# Editing a nanobody against an IS110 family transposase

The target is an IS110 family transposase from Erysipelotrichales: MMEGPIISIDVSNGNSHYILFEKNNKKVGGVHKINHDVEGFAHLKTDIKMLSDKVGEEVCVVYEATGVYTRPLQRFLEKNDIKKYIISPLESARKRKEGIHSKKTDKLDPIAISKVYYDRQ

The starting nanobody, numbered sequentially along its chain: QVKLEESGGGSVQAGGSLRLSCAASGHTISRGSVGWFRQVPGKEREGVARINSDDGSIWYADSVRDRFTISQDNAKNTVYLQMNSLKLEDTAIYYCTLLLEPEGRFSGREFVWGQGTQVTVSS

Predicted structure:
């Protein structure tokens, strides 16, 4: 069952946007933006620890499978042994079609990514 | 443009105390989350303390809990880190950070870093 805290990440070329969730429909703070560099990943690592401390559970990092753009994030998560869940492009595309008249972006924002994760069970 | 200037670093004996200051200009700290990170040479930066703007909650890393205190003075646009009972392993470069609130639709919060201030703890 997909119930625990997550950080939902929209991965782009060289940067990412993310939102922290304590659980389904309970976000913490606003959207964060980081570059894929040592400083940006230091902030992400701190947000993971902070959220885990707040909820008392292991955080899962959730993102779309977007090919080469995800490599810096994947290396960071693997190096730090951080729990992750990778959403397939097909799952993402299905979620986009559920959104009526998608406004101005072709990719899921972090909120939509979180819904794909939490809705799987 | 936003600028952060750290001060208050230096050398201190183990068991001693230091107070770091970080003055912000170009942005109001009360509208963002403030924090401190540290870096030992050859290691990655690690988060030390943060005040979250969303609910005012304060977070500390396990290694500094009960010894360090983060605070802010909004009138002076300054964030502080009071470091007590300092240990050899607290030797590091300390960076303050500010998480900026977004100004535009779909903008994400971005981090600003100071240049860092050295803290050296000796036996």

Every structure and binding outcome described here is computed, not measured.

## Design 1: positions 97 and 108

The edits are T to Y at position 97 and G to Y at position 108, both in the binder's CDR3. Predicted binding is reduced.

Y108 lies against target H17, V31 and K33, which glycine only grazed, but Y97 gives up most of threonine's contact with target H43. Binder E110 also loses its salt bridge to target K33. The rings may crowd the loop, though either edit could be responsible. The starting design remains the parent.

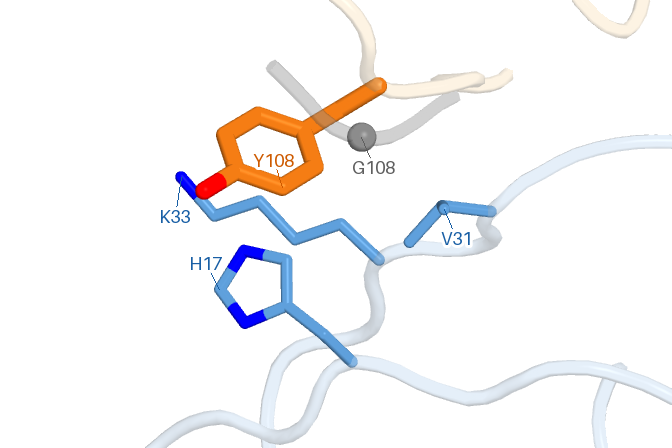
G to Y at position 108 beside target H17, V31 and K33, with the old side chain gray, the new one orange and target residues blue. Throughout, dashed lines are the polar contacts of just the one model drawn; the discussion ignores those that don't recur across predictions.

## Design 2: positions 55 and 108

This design combines D to E at position 55, in CDR2, with G to S at position 108. Predicted binding is unchanged.

Glutamate keeps aspartate's negative charge and its salt bridge to target K54, while serine adds a modest contact with target V31. These mild edits appear to be tolerated, but neither is carried forward.

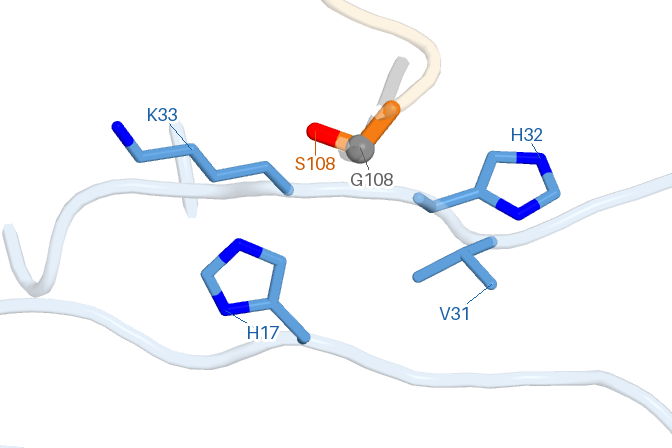
G to S at position 108, with target H17, V31, H32 and K33.

## Design 3: position 111

The edit is F to W at position 111, in CDR3, and it is predicted to improve binding.

Phenylalanine rested against target I34 and H43. Tryptophan loses the I34 contact but stays against H43 and hydrogen bonds to it, which phenylalanine's side chain cannot do. The broader ring and its polar NH plausibly suit this histidine, even though binder R109 slips off target H32. This design becomes the parent.

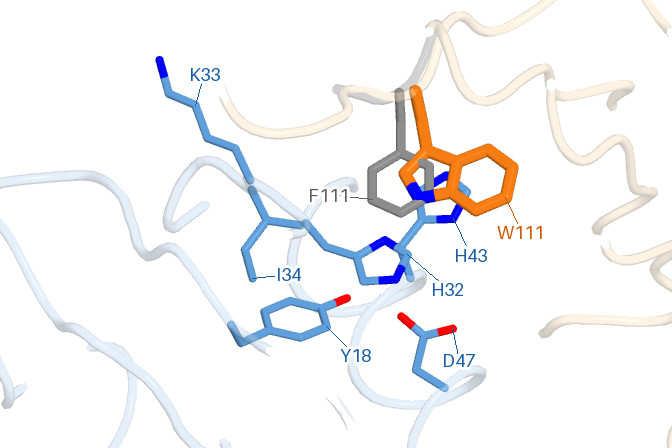
F to W at position 111, among target Y18, H32, K33, I34, H43 and D47.

## Design 4: position 50

In CDR2, the edit is R to N at position 50. Predicted binding is much weaker.

The parent's arginine forms a salt bridge with target D47 and leans on M50, both in a target helix. Asparagine is shorter and neutral, so it cannot supply that charge pairing. The variant has no reliable predicted placement, leaving its contacts unknown, and the parent keeps R50.

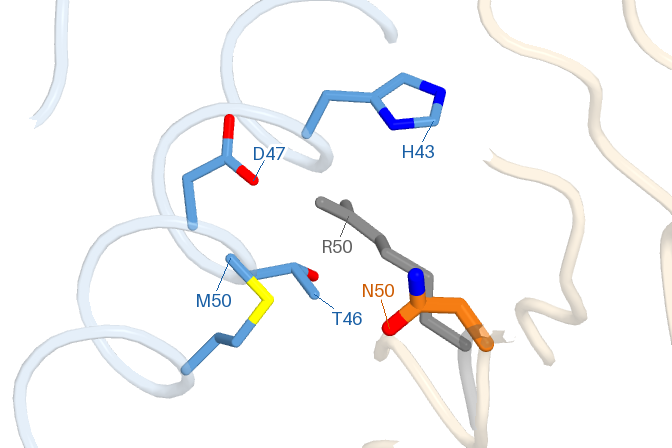
R to N at position 50, overlaid on the parent's pose with target H43, T46, D47 and M50.

## Design 5: position 59

Changing W to G at position 59, also in CDR2, is predicted to impair binding severely.

Tryptophan covers T46, K49, M50 and D53 on the target helix and hydrogen bonds to D53. Glycine only brushes M50. Like charges also end up close together, with binder D55 near target E22 and binder R65 near target K49. Losing the ring's broad coverage is the likeliest cause, and W59 stays.

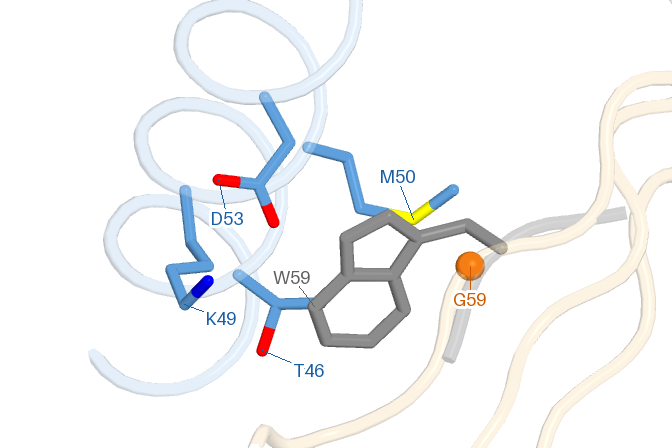
W to G at position 59, facing target T46, K49, M50 and D53.

## Design 6: position 59

With W to A at position 59, predicted binding is greatly reduced.

Alanine's methyl group reaches target M50, but tryptophan's other contacts are gone, including the hydrogen bond to target D53. Alanine is less flexible than glycine, so their shared result suggests that the missing side chain matters more than a loosened backbone. The parent is retained.

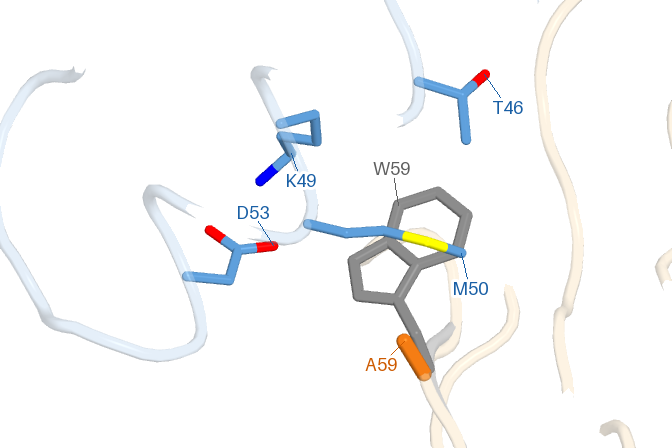
W to A at position 59, with target T46, K49, M50 and D53.

## Design 7: position 108

Here G to S at position 108 is made alone, and predicted binding stays about the same.

Glycine lightly touches target H17, V31, H32 and K33, whereas serine forms a hydrogen bond to H17. A new hydrogen bond need not be a net gain, perhaps because both partners could otherwise bond to water. The parent keeps G108.

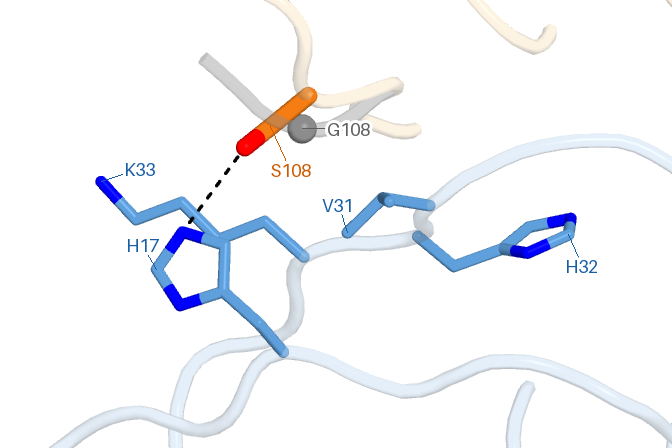
G to S at position 108, next to target H17, V31, H32 and K33.

## Design 8: position 50

The edit R to E at position 50 is predicted to weaken binding sharply.

It puts a negative charge where arginine paired with the negative target D47. Repulsion is a reasonable guess, but the complex is too uncertain to show it. Neutral asparagine also fared badly, so losing arginine may be explanation enough. The edit is dropped.

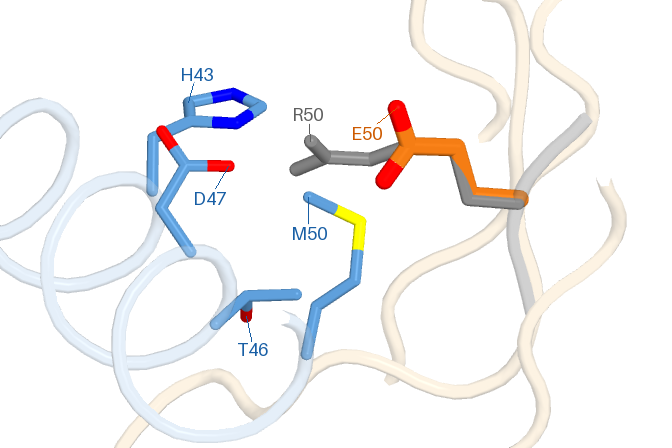
R to E at position 50, overlaid on the parent's pose with target H43, T46, D47 and M50.

## Design 9: position 50

After R to H at position 50, predicted binding is far weaker.

Histidine keeps the contact with target M50 and adds one with T46, but the salt bridge to D47 disappears. Binder W111 also loses its hydrogen bond to target H43. Histidine is shorter than arginine and mostly uncharged at neutral pH, and its packing apparently cannot replace the charge pair. R50 remains.

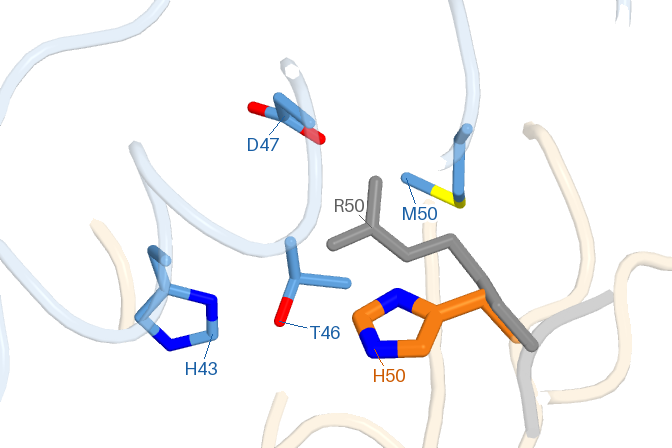
R to H at position 50, beside target H43, T46, D47 and M50.

## Design 10: position 50

This design makes the edit R to P at position 50. Predicted binding is strongly reduced.

No dependable pose emerges, so there are no new contacts to inspect. Proline cannot form arginine's salt bridge to target D47, and its constrained backbone may also disturb the binder's local structure. The parent stands.

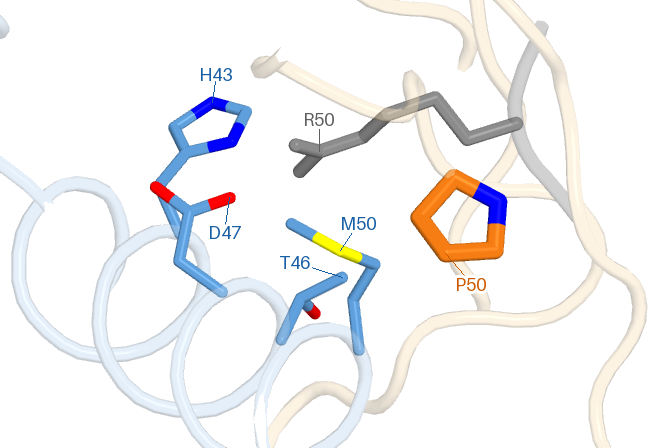
R to P at position 50, with target H43, T46, D47 and M50.

## Design 11: positions 97 and 108

Together, T to S at position 97 and G to Q at position 108 are predicted to impair binding substantially.

S97 trades threonine's packing against target H43 for a hydrogen bond. Q108 hydrogen bonds to target H17 and presses against H17 and K33, while binder E110 loses its salt bridge to K33. With contacts gained as well as lost, the size of the drop is not well explained, and neither edit can be singled out. Both are discarded.

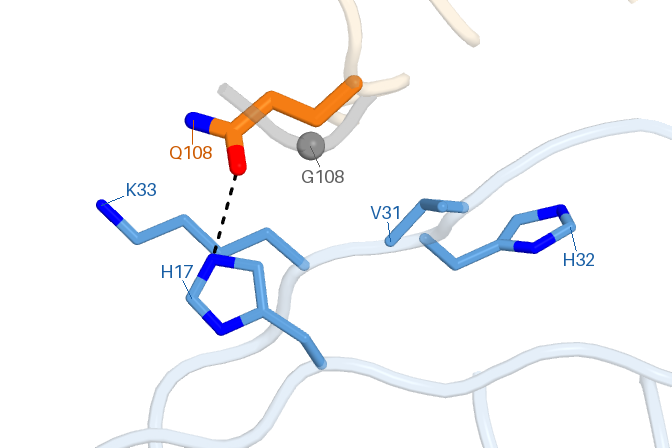
G to Q at position 108, near target H17, V31, H32 and K33.

## Design 12: positions 55 and 99

The edits are D to S at position 55 and, in CDR3, L to I at position 99. Predicted binding is weaker.

Serine gives up the salt bridge to target K54 and finds no stable contact in its place. Isoleucine, which branches closer to the backbone than leucine, only skims target H32 where leucine sat against it. Either loss could contribute, and the parent keeps D55 and L99.

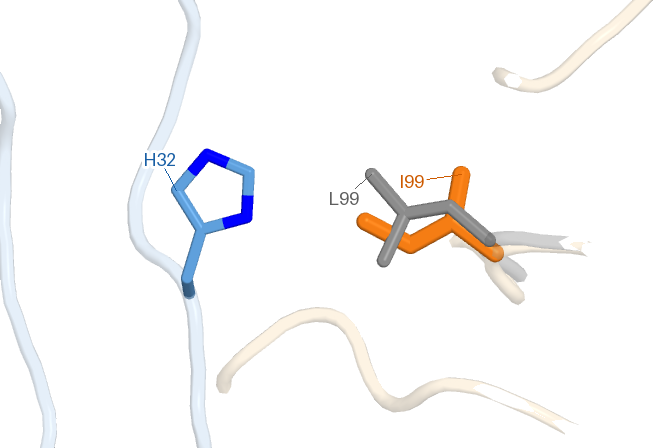
L to I at position 99, with target H32.

## Design 13: position 50

With R to F at position 50, predicted binding is heavily reduced.

Phenylalanine touches target T46 instead of D47 and M50. The binder shifts on the target, and its R65 loses a salt bridge to target D53. Polar, acidic, cyclic and aromatic replacements have now all fared poorly here, suggesting that the site depends on arginine's reach and positive charge. The parent is kept.

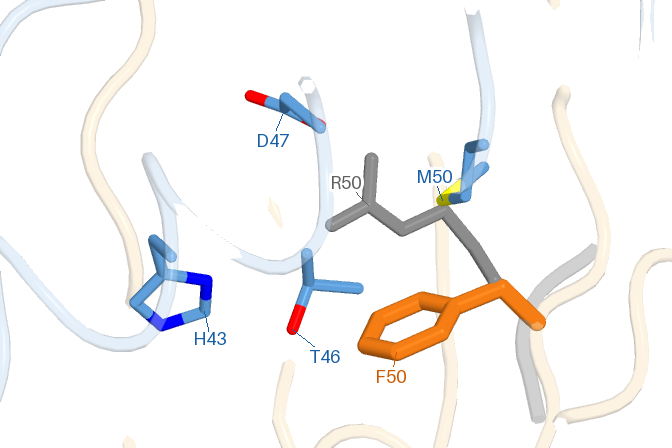
R to F at position 50, facing target H43, T46, D47 and M50.

## Design 14: position 111

The edit W to N at position 111 is predicted to weaken binding.

Like tryptophan, asparagine touches target H43 and hydrogen bonds to it, although binder D55 loses its salt bridge to target K54. The local contacts alone do not explain the drop. One inference is that tryptophan's large ring contributes something that a hydrogen bond cannot. W111 is retained.

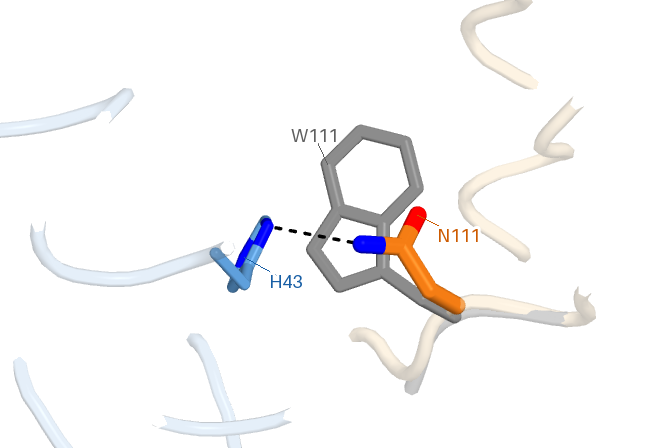
W to N at position 111, beside target H43.

## Design 15: positions 97 and 99

This design pairs T to V at position 97 with L to M at position 99. Predicted binding is improved.

Valine has threonine's shape, with a methyl in place of the hydroxyl, and stays against target H43. Methionine makes less contact with target H32 than leucine did. Nearby, binder R109 settles onto target V31 and H32, and framework W113 gains a hydrogen bond to target H43 as W111 loses its own. The salt bridge from binder E110 to target K33 also goes.

The pair may seat CDR3 more favorably, but the credit cannot be divided between them. This design becomes the parent, carrying V97, M99 and W111.

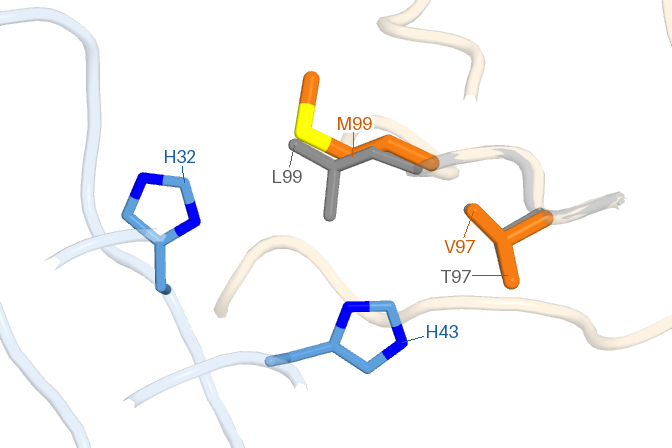
T to V at position 97 and L to M at position 99, with target H32 and H43.

## Design 16: position 109

For R to Q at position 109, in CDR3, predicted binding is reduced.

Both residues make backbone-to-backbone hydrogen bonds with target V31 and K33, but only arginine also lies along G29, V31 and H32. Its long side chain seems to be useful as packing surface. Binder E110 regains its salt bridge to target K33, apparently without making up the loss. R109 stays.

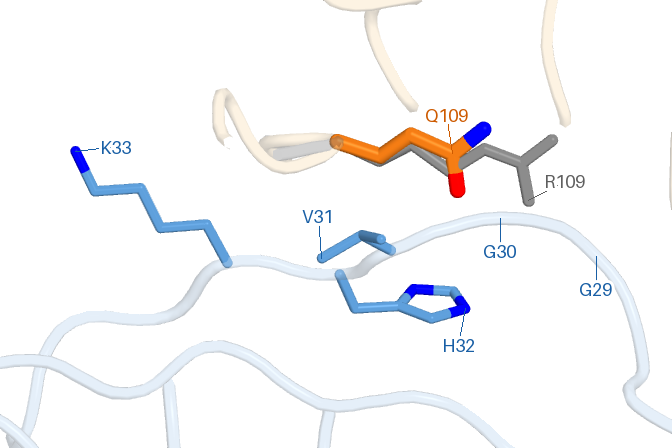
R to Q at position 109, along target G29, G30, V31, H32 and K33.

## Design 17: positions 101 and 111

The edits, both in CDR3, are E to Q at position 101 and W to F at position 111. Predicted binding is much weaker.

Neither residue at position 101 makes a lasting target contact. F111 touches target I34 as well as H43, but binder R109 loses its packing on target V31 and its backbone hydrogen bond to K33. The result agrees with the preference for tryptophan in design 3, though the charge removed at 101 could also matter. Neither edit is kept.

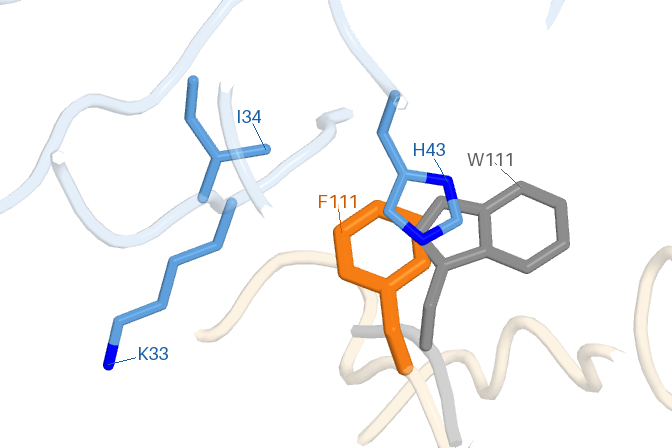
W to F at position 111, with target K33, I34 and H43.

## The final design

Design 15 is the best overall, combining T to V at position 97, L to M at position 99 and F to W at position 111. Its interface is modelled with confidence, and its predicted binding is much stronger than that of the starting design.

Its sequence is: QVKLEESGGGSVQAGGSLRLSCAASGHTISRGSVGWFRQVPGKEREGVARINSDDGSIWYADSVRDRFTISQDNAKNTVYLQMNSLKLEDTAIYYCVLMLEPEGRFSGREWVWGQGTQVTVSS

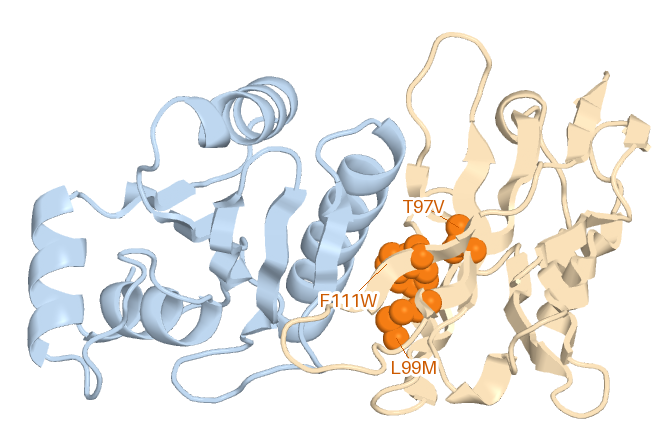
The final complex, with the target pale blue, the binder pale orange and side chains that differ from the start as orange spheres.

## What this target wants

Along the target helix, the predictions favor arginine at binder position 50 to pair with target D47, and tryptophan at 59 to cover target T46, M50 and D53. Around target H43, they favor tryptophan at 111 and, as a pair, valine at 97 with methionine at 99. Arginine at 109 is preferred over glutamine where the binder's backbone meets target V31 and K33.

The framework also shares in the modelled interface, though these positions were never edited. Binder F37 and W113 flank target H43, while binder E44, R45 and R65 form salt bridges with target K79, E39 and D53, respectively.

The predictions argue against replacing R50 or shrinking W59, W111 or R109. Position 108 accepts glycine or serine, and larger residues there appeared only in paired edits that weakened predicted binding. An added hydrogen bond or salt bridge is not enough to justify an edit, especially when it costs the packing of a large side chain.